Minibinder mutations against Nodulation protein D 2

The binder covered an exposed strand edge, the hydrophobic patch beside it and a neighboring helix on Nodulation protein D 2 from Gammaproteobacteria. All structures and binding outcomes here were computed rather than measured.

Target sequence: MRFKHLDLNLLVALDVLLEEQNITRAAERLHMTQSATSGVLGRLRTYFEDDLLVQVGRKMMLTPLARDLEIPVREVLLKIQTSITAKPVQDIAESKRHFRIMASDYLISVLFAEVIREVNQQAPLMTFELISPGETAREMLMRGEVDLMIAPDHYIVKEHP

Starting binder: MSEKKLITIYTKEGVARLYKDKDRPIFEFENAPKDKFEVILEILEPIAKKFGLDPKKRIIRIIR

A model of the two together, with the target as the first chain:
């Protein structure tokens, strides 16, 4: 398998460019200048022999090849992140993030003590706040008052007393 | 075709799901933000183990 002139940094930039469809926003997410980001797009165009993003009126649009690349590129990058640990394991171990998690009383009682213990083995500096479910759960999620809402499938619940 | 959904995790942006197919965990992401992939996986892995699923057989599936 050959990866001449396509490295992982270019692949990360490609994923951001495909998602944003805007060079300025992509540059901001990549922590790069707009000129550097345009240069990366030029290298990607040379590699794929395709424009990838084209100006159509006021908007940048994906070419058909670029649309076909969106999912495969994300899958490869996520696979690298989860399997080869290019960054996530080290970040997890040193992360001081706080997560507010809403979960059903059933999940809290039967699963979450063990789940949190195992997460803390991998990420000892993370903290978690378990929030009781209420009638406004979806509204709290949309307002950013909780980060995650975890729900079991009702058929599986009866396998745990 | 015999996938059973076990857990759904909702975020503001999208959804993640844990399915089982025999002893295989399937982690499915739909519009989930990249900044939450790590913590969602760290939560789902112990849950999958609790359901007796084999982590070596895991599949990650992305829908948008």
């Amino acid at each position: 398998m050959r990866f001449k002139h396509l490295d992982l940094n270019l692949l990360v930039a490609l994923d951001v460019l495909l998602e944003e469809q805007n060079i300025t926003r992509a540059a901001e997410r990549l922590h790069m200048t707009q000129s550097a980001t345009s240069g990366v797009l030029g290298r990607l165009r040379t590699y794929f022999e395709d424009d990838l993003l084209v100006q159509v009126g006021r908007k940048m649009m994906l070419t058909p090849l670029a649309r076909d690349l969106e999912i495969p590129v994300r899958e490869v990058l996520l696979k690298i992140q989860t399997s080869i640990t290019a960054k996530p394991v080290q970040d997890i171990a040193e992360s001081k993030r706080h997560f507010r998690i809403m979960a059903s009383d059933y999940l809290i009682s039967v699963l979450f003590a063990e789940v949190i213990r195992e997460v803390n083995q991998q990420a000892p500096l993370m903290t978690f706040e378990l929030i009781s479910p209420g009638e406004t759960a979806r509204e709290m999620l949309m307002r950013g008052e909780v980060d995650l809402m975890i729900a079991p499938d009702h058929y599986i619940v009866k396998e745990h007393p | 075709m015999s996938e059973k959904k076990l857990i759904t995790i909702y975020t503001k942006e999208g959804v993640a799901r844990l399915y089982k197919d025999k002893d295989r965990p399937i982690f499915e992401f739909e519009n989930a933000p990249k900044d939450k992939f790590e913590v969602i996986l760290e939560i789902l892995e112990p849950i999958a183990k609790k359901f007796g699923l084999d982590p070596k057989k895991r599949i990650i599936r992305i829908i948008r």

Each mutant was made from the baseline, the best design up to that point. Mutated positions always belong to the binder.

The first mutant changed glutamate 38 to proline and arginine 64 to methionine. Glu38, in the binder's helix, hydrogen-bonded to target Gln81, while terminal Arg64 had no steady partner. The pair was predicted to be detrimental to binding. The hydrogen bond disappeared, as did binder Lys34's salt bridges to target Asp15 and Glu19, perhaps because proline disturbed the helix.

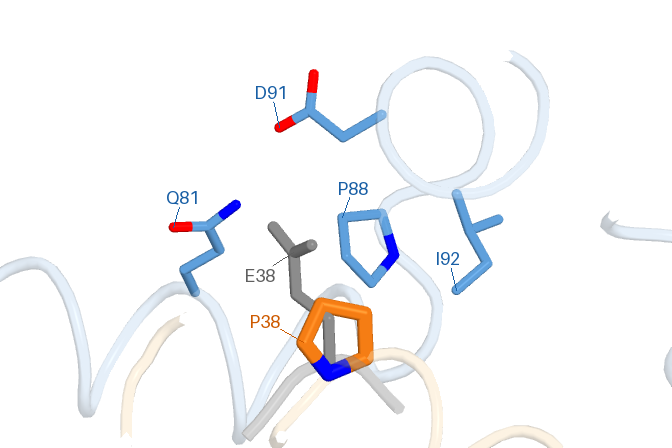
Glutamate 38 to proline near target Gln81 and Ile92, with the old side chain gray, the new one orange and target residues blue. Each close-up shows one of several predicted models, with close polar atoms joined by dashes; the text follows the consensus of the predictions, so the two can differ.

Isoleucine 9 to tyrosine came with isoleucine 47 to phenylalanine. Ile9, on the first strand, lay against target Leu148 and Ile150, and helical Ile47 against target Val115. The modelled change was strongly affinity-reducing. No reliable complex emerged, so contacts could not show which larger side chain was responsible.

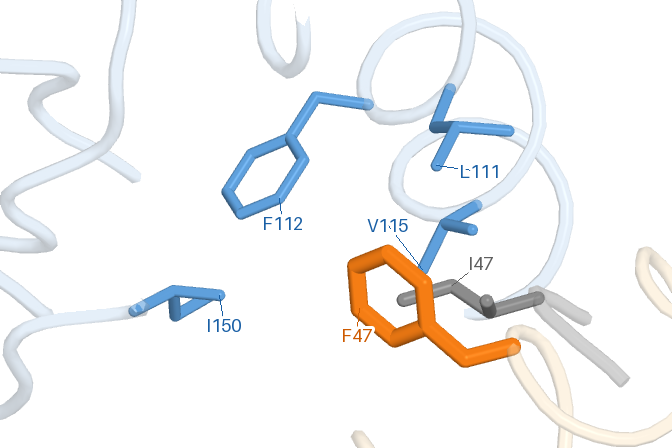
Isoleucine 47 to phenylalanine, with target Leu111, Phe112, Val115 and Ile150.

Isoleucine 9 to arginine was paired with proline 46 to tyrosine, replacing the same strand residue and a helix residue resting on target Val115 and Glu118. The computed call was strongly unfavorable. The binder could not be placed with confidence, plausibly because arginine brought a charge to a hydrophobic site.

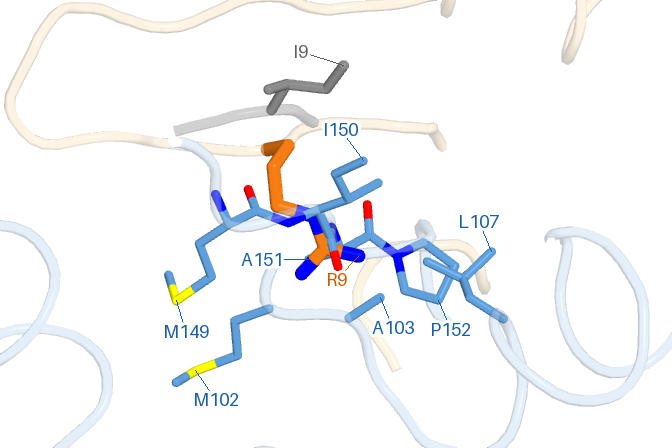
Isoleucine 9 to arginine, overlaid on the baseline pose near target Met149 and Ile150.

Isoleucine 7 to proline and isoleucine 40 to methionine altered contacts with target Pro152 and Leu148, respectively. In the prediction, complex formation seemed unaffected, and the baseline stayed. Both new residues made only glancing contact, and binder Leu6 lost its backbone bond to target Asp153. New contacts from binder Tyr10 may have compensated.

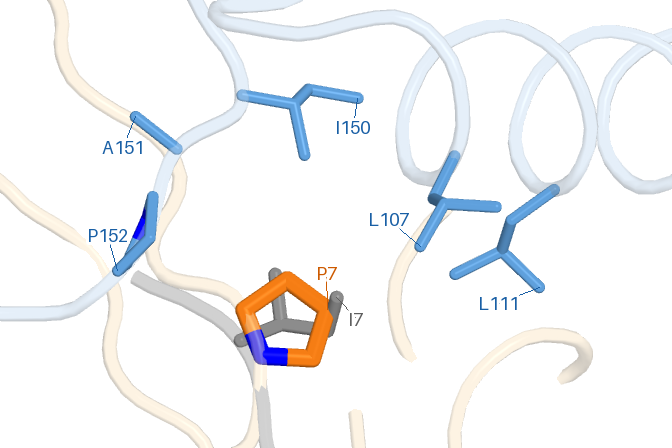
Isoleucine 7 to proline, with target Ile150, Ala151 and Pro152.

Next came glutamate 38 to glutamine and isoleucine 47 to phenylalanine, at the positions touching target Gln81 and Val115. The complex was expected to be about as stable as before, and neither was kept. Gln38 traded target Gln81 for Ile92, while Phe47 reached target Leu111, Phe112, Val115 and Ile150. Tolerance of this ring suggested that Tyr9 had caused the earlier loss.

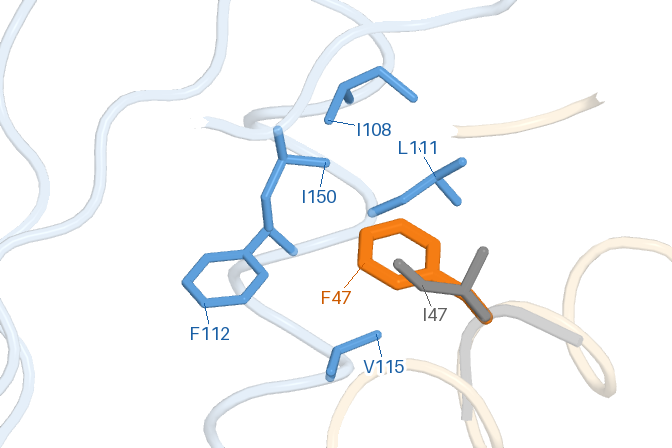
Isoleucine 47 to phenylalanine among target Ile108, Leu111, Phe112 and Val115.

Glutamate 38 to glutamine was then combined with lysine 50 to alanine. Lys50, on the helix, touched target Leu111 and formed a salt bridge with target Glu114. The pair was predicted to be neutral for binding. Gln38 again met target Ile92, and Ala50 only grazed Leu111, so the salt bridge appeared dispensable.

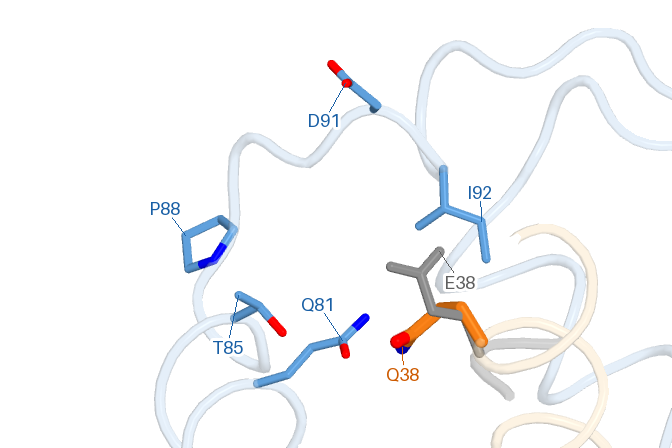
Glutamate 38 to glutamine, with target Gln81 and Ile92.

Aspartate 35 to isoleucine accompanied lysine 50 to leucine. The backbone of loop residue Asp35 hydrogen-bonded to target Arg97. The mutant was modelled as affinity-reducing. Ile35 had no steady contact, and Leu50 lay against target Leu111 and Glu114. Since alanine had been tolerated at position 50, the loop mutation was the likelier cause.

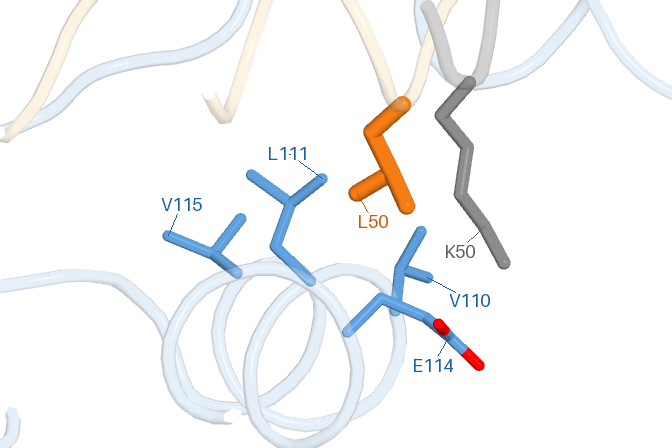
Lysine 50 to leucine beside target Leu111 and Glu114.

Tyrosine 10 to glutamine was tried with phenylalanine 29 to tyrosine. Tyr10 paired backbones with target Met149 and leaned on it, while Phe29 had no lasting target contact. The computed verdict was neutral. Gln10 kept both interactions and Tyr29 gained none, consistent with strand pairing that depended little on this side chain.

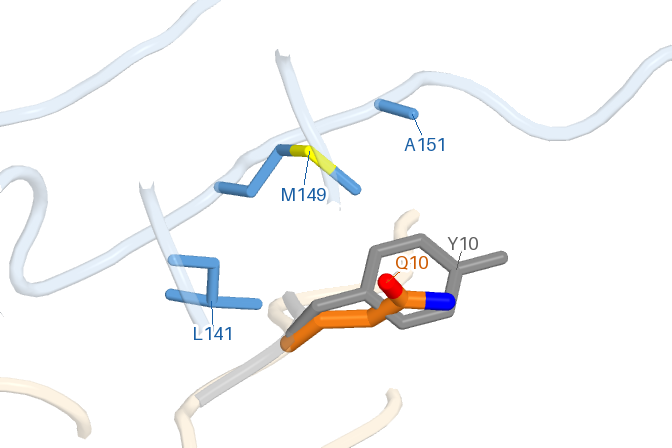
Tyrosine 10 to glutamine, with target Leu141, Met149 and Ala151.

Lysine 34 to phenylalanine joined glutamate 38 to glutamine. Lys34 bridged from its loop to target Asp15 and Glu19 but also sat near positively charged target Arg29. Modelled complex formation seemed unchanged. Phe34 settled on target Gln81 and Gln38 on target Ile92, so new packing and reduced repulsion may have offset the lost bridges.

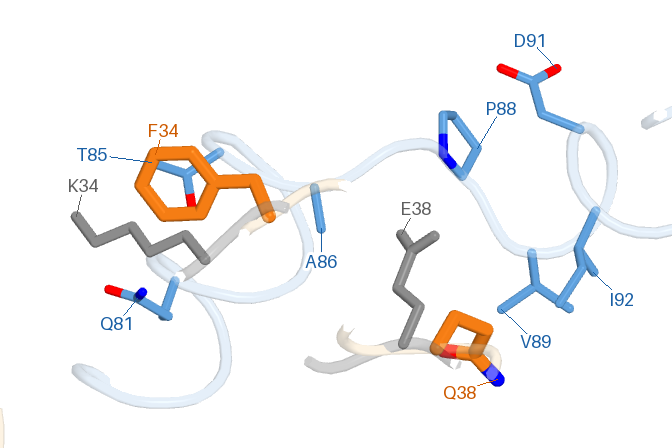
Lysine 34 to phenylalanine and glutamate 38 to glutamine, with target Gln81 and Ile92.

Threonine 11 to valine and isoleucine 43 to glutamate followed. Loop residue Thr11 brushed target Leu141, Asp147 and Leu148, and helical Ile43 lightly touched target Ile101, Val115, Val119, Leu148 and Ile150. The complex was expected to be far less stable. No dependable placement was found, and burying glutamate among hydrophobic residues was the probable cost.

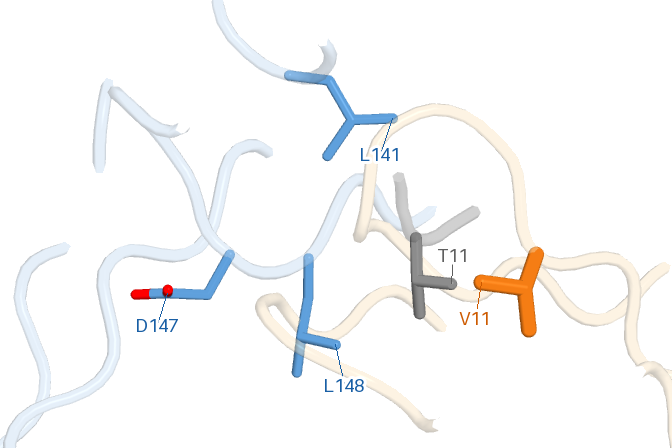
Threonine 11 to valine, overlaid on the baseline pose near target Leu141, Asp147 and Leu148.

Glutamate 38 to arginine and leucine 41 to phenylalanine replaced the partner of target Gln81 and a helix residue that skimmed target Thr82. The predicted effect on binding was neutral. Arg38 rested on target Ile92 and Phe41 found no steady partner. Position 38 apparently accepted either charge.

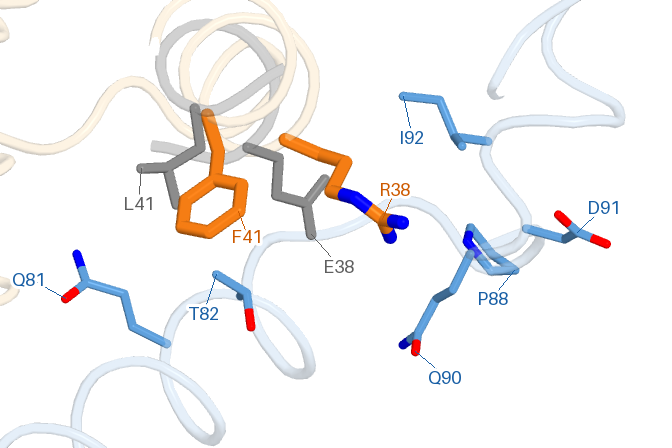
Glutamate 38 to arginine and leucine 41 to phenylalanine, with target Gln81, Thr82 and Ile92.

Tyrosine 10 to serine and isoleucine 43 to phenylalanine changed the partner of target Met149 and the residue loosely facing the hydrophobic patch. The modelled change was affinity-enhancing, and this mutant became the baseline. Ser10 preserved the strand contacts, while Phe43 pressed against target Ile101, Val115, Ile116, Val119 and Phe128. Binder Arg58 and Ile62 also gained hydrogen bonds to target Thr82 and Glu75. Better filling of the patch was a plausible reason, although neither mutation was tested alone.

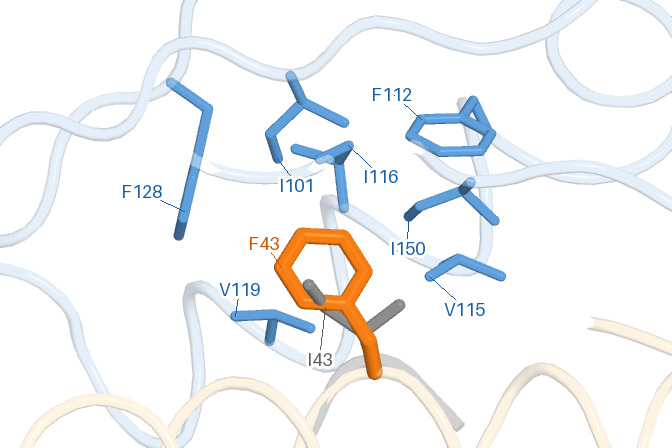
Isoleucine 43 to phenylalanine among target Ile101, Val115, Ile116, Val119 and Phe128.

Lysine 12 to asparagine came with isoleucine 60 to glycine. Lys12 touched target Met142 from a loop, and Ile60, on the last strand, now only grazed target Glu75 and Thr82. The computed call was neutral. Asn12 retained its contact and Gly60 skimmed target Arg67 and Ile71. Both recently gained hydrogen bonds vanished, suggesting that they contributed little.

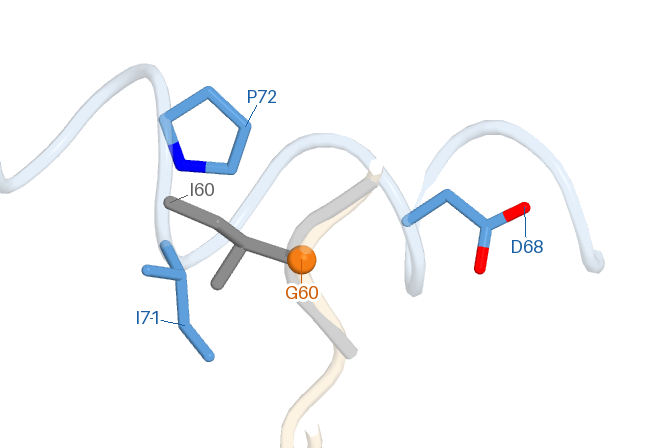
Isoleucine 60 to glycine, with the old binder overlaid on the new pose near target Asp68, Ile71 and Pro72.

Valine 39 to aspartate was combined with arginine 61 to tryptophan. Helical Val39 sat against target Phe99 and Met126, whereas Arg61 hardly reached target Glu75. In the prediction, the pair seemed to strongly disfavor complex formation. No trustworthy complex remained to inspect, but a charge at Val39's hydrophobic site was the likelier problem.

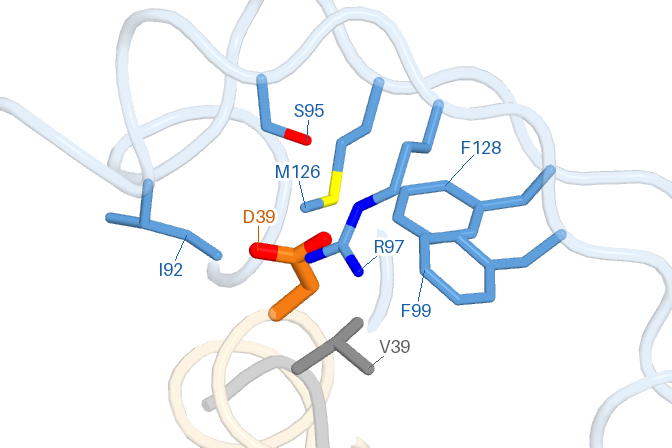
Valine 39 to aspartate, overlaid on the baseline pose near target Phe99, Met126 and Phe128.

Lysine 34 to glutamate and phenylalanine 51 to glutamine replaced the partner of target Asp15 and Glu19 and a helix residue lying on target Ile156. The complex was expected to be less stable. Yet Glu34 bridged to target Arg29 and Arg74, and Gln51 kept Ile156 while hydrogen-bonding to the backbone of target Val157. These contacts did not readily explain the loss.

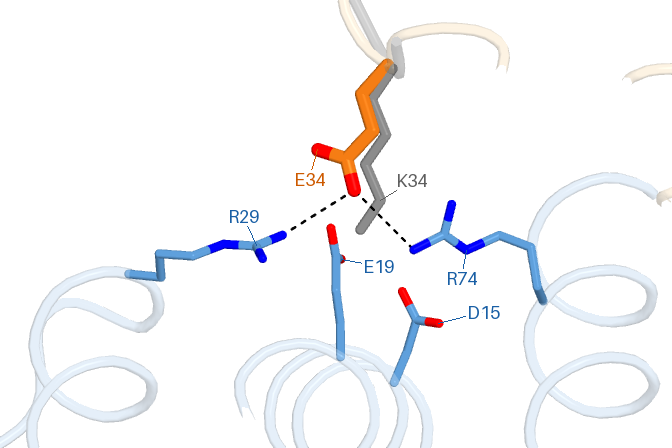
Lysine 34 to glutamate, with target Asp15, Glu19, Arg29 and Arg74.

Lysine 4 to glutamate accompanied phenylalanine 43 to leucine. Lys4 brushed target Tyr155 from the first strand, and Phe43 filled the hydrophobic patch. The pair was predicted to be neutral for binding and was not kept. Glu4 approached like-charged target Glu159, and Leu43 held only target Ile101, while binder Val39 gained target Phe128. A ring at position 43 therefore seemed not to be essential.

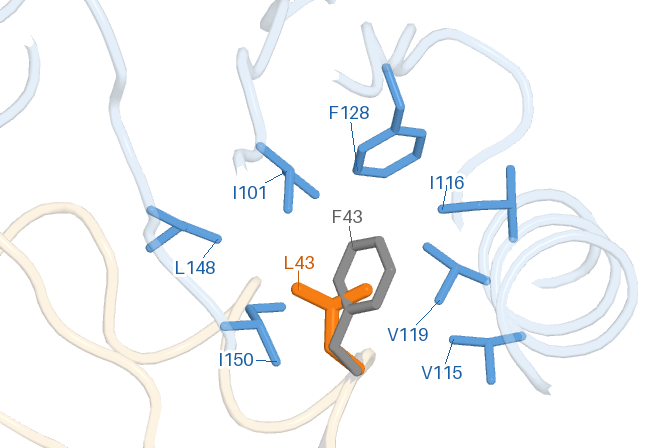
Phenylalanine 43 to leucine, with target Ile101, Val115 and Phe128.

Isoleucine 9 to lysine and phenylalanine 43 to isoleucine changed the contact with target Leu148 and Ile150 and the one with the adjoining patch. The mutant was modelled as sharply affinity-reducing. It had no credible bound arrangement. Because Ile43 had been accommodated in the starting binder, a buried Lys9 was the likelier cause.

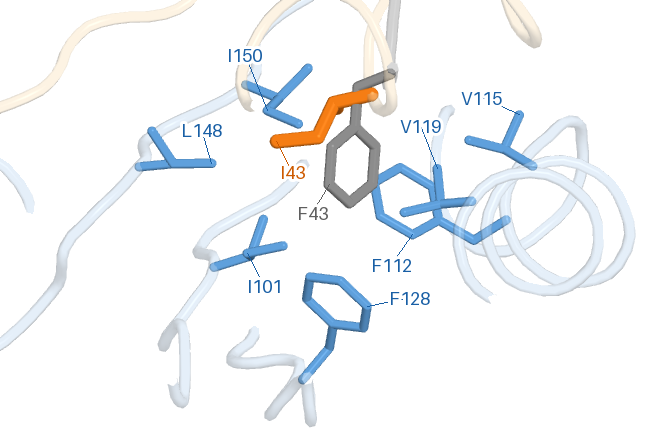
Phenylalanine 43 to isoleucine, overlaid on the baseline pose near target Ile101, Val115 and Leu148.

Glutamate 42 to leucine and isoleucine 47 to phenylalanine both lay on the helix. Glu42 touched target Val119 and Gln122, and Ile47 touched target Leu111 and Val115. The computed verdict was favorable, making this the baseline. Leu42 kept the same partners, Phe47 added target Phe112 and Ile150, and binder Phe43 also reached Ile150. Phe47 had earlier been part of a neutral pair, so the gain may have come from leucine suiting Val119, from the two rings packing together, or both.

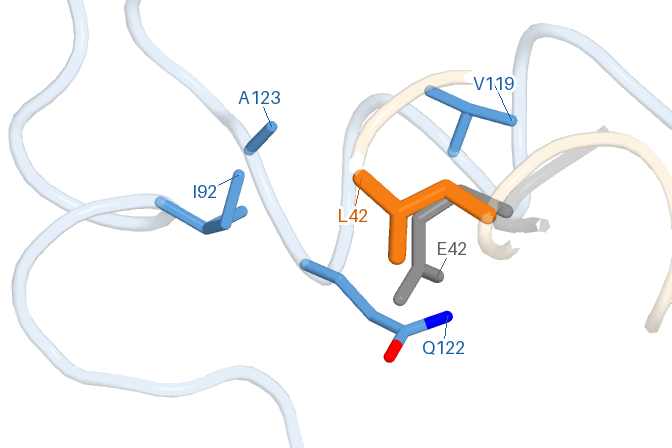
Glutamate 42 to leucine beside target Val119 and Gln122.

Proline 46 to alanine was paired with isoleucine 59 to arginine. Pro46 rested on target Val115 and Glu118, while strand residue Ile59 had no steady partner. The complex was expected to remain about as stable, and the baseline stayed. Ala46 kept both contacts and Arg59 made none, suggesting that a small side chain sufficed at position 46.

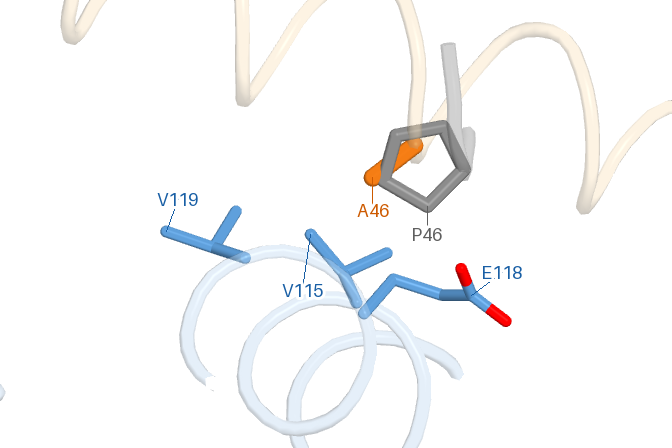
Proline 46 to alanine, with target Val115, Glu118 and Val119.

The best design carried tyrosine 10 to serine, glutamate 42 to leucine, isoleucine 43 to phenylalanine and isoleucine 47 to phenylalanine. It was predicted to bind better than the starting binder, with a confidently modelled interface.

Final binder: MSEKKLITISTKEGVARLYKDKDRPIFEFENAPKDKFEVILLFLEPFAKKFGLDPKKRIIRIIR

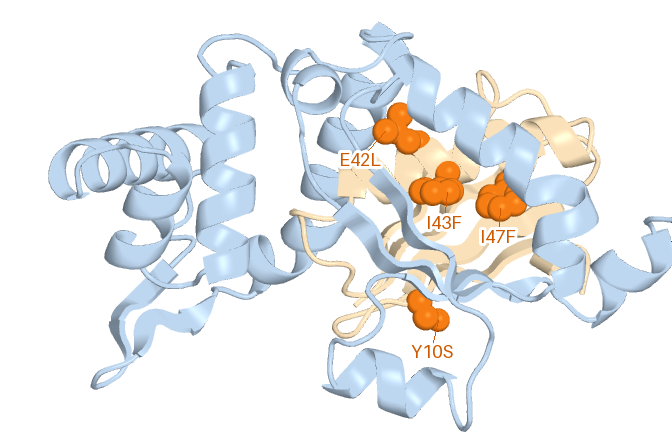
The final complex, with the target pale blue, the binder pale orange and side chains that differ from the start as orange spheres.

Overall, the predictions favored a binder strand paired through the backbone at positions 6, 8 and 10 with target Asp153, Ala151 and Met149. Position 10 accepted several side chains, while isoleucine suited position 9 against target Leu148 and Ile150. On the helix they favored a hydrophobic face: Val39 against target Phe99, Leu42 against target Val119, and large nonpolar residues at 43 and 47, both phenylalanine in the best design, around target Phe112 and Val115.

The predictions argued most strongly against charge at binder positions 9, 39 and 43 and tyrosine at 9, and less strongly against proline at 38 and isoleucine at 35, although each came with a second mutation. Salt bridges from binder positions 34 and 50 appeared replaceable, and rearranging the charges around the rim brought no predicted gain.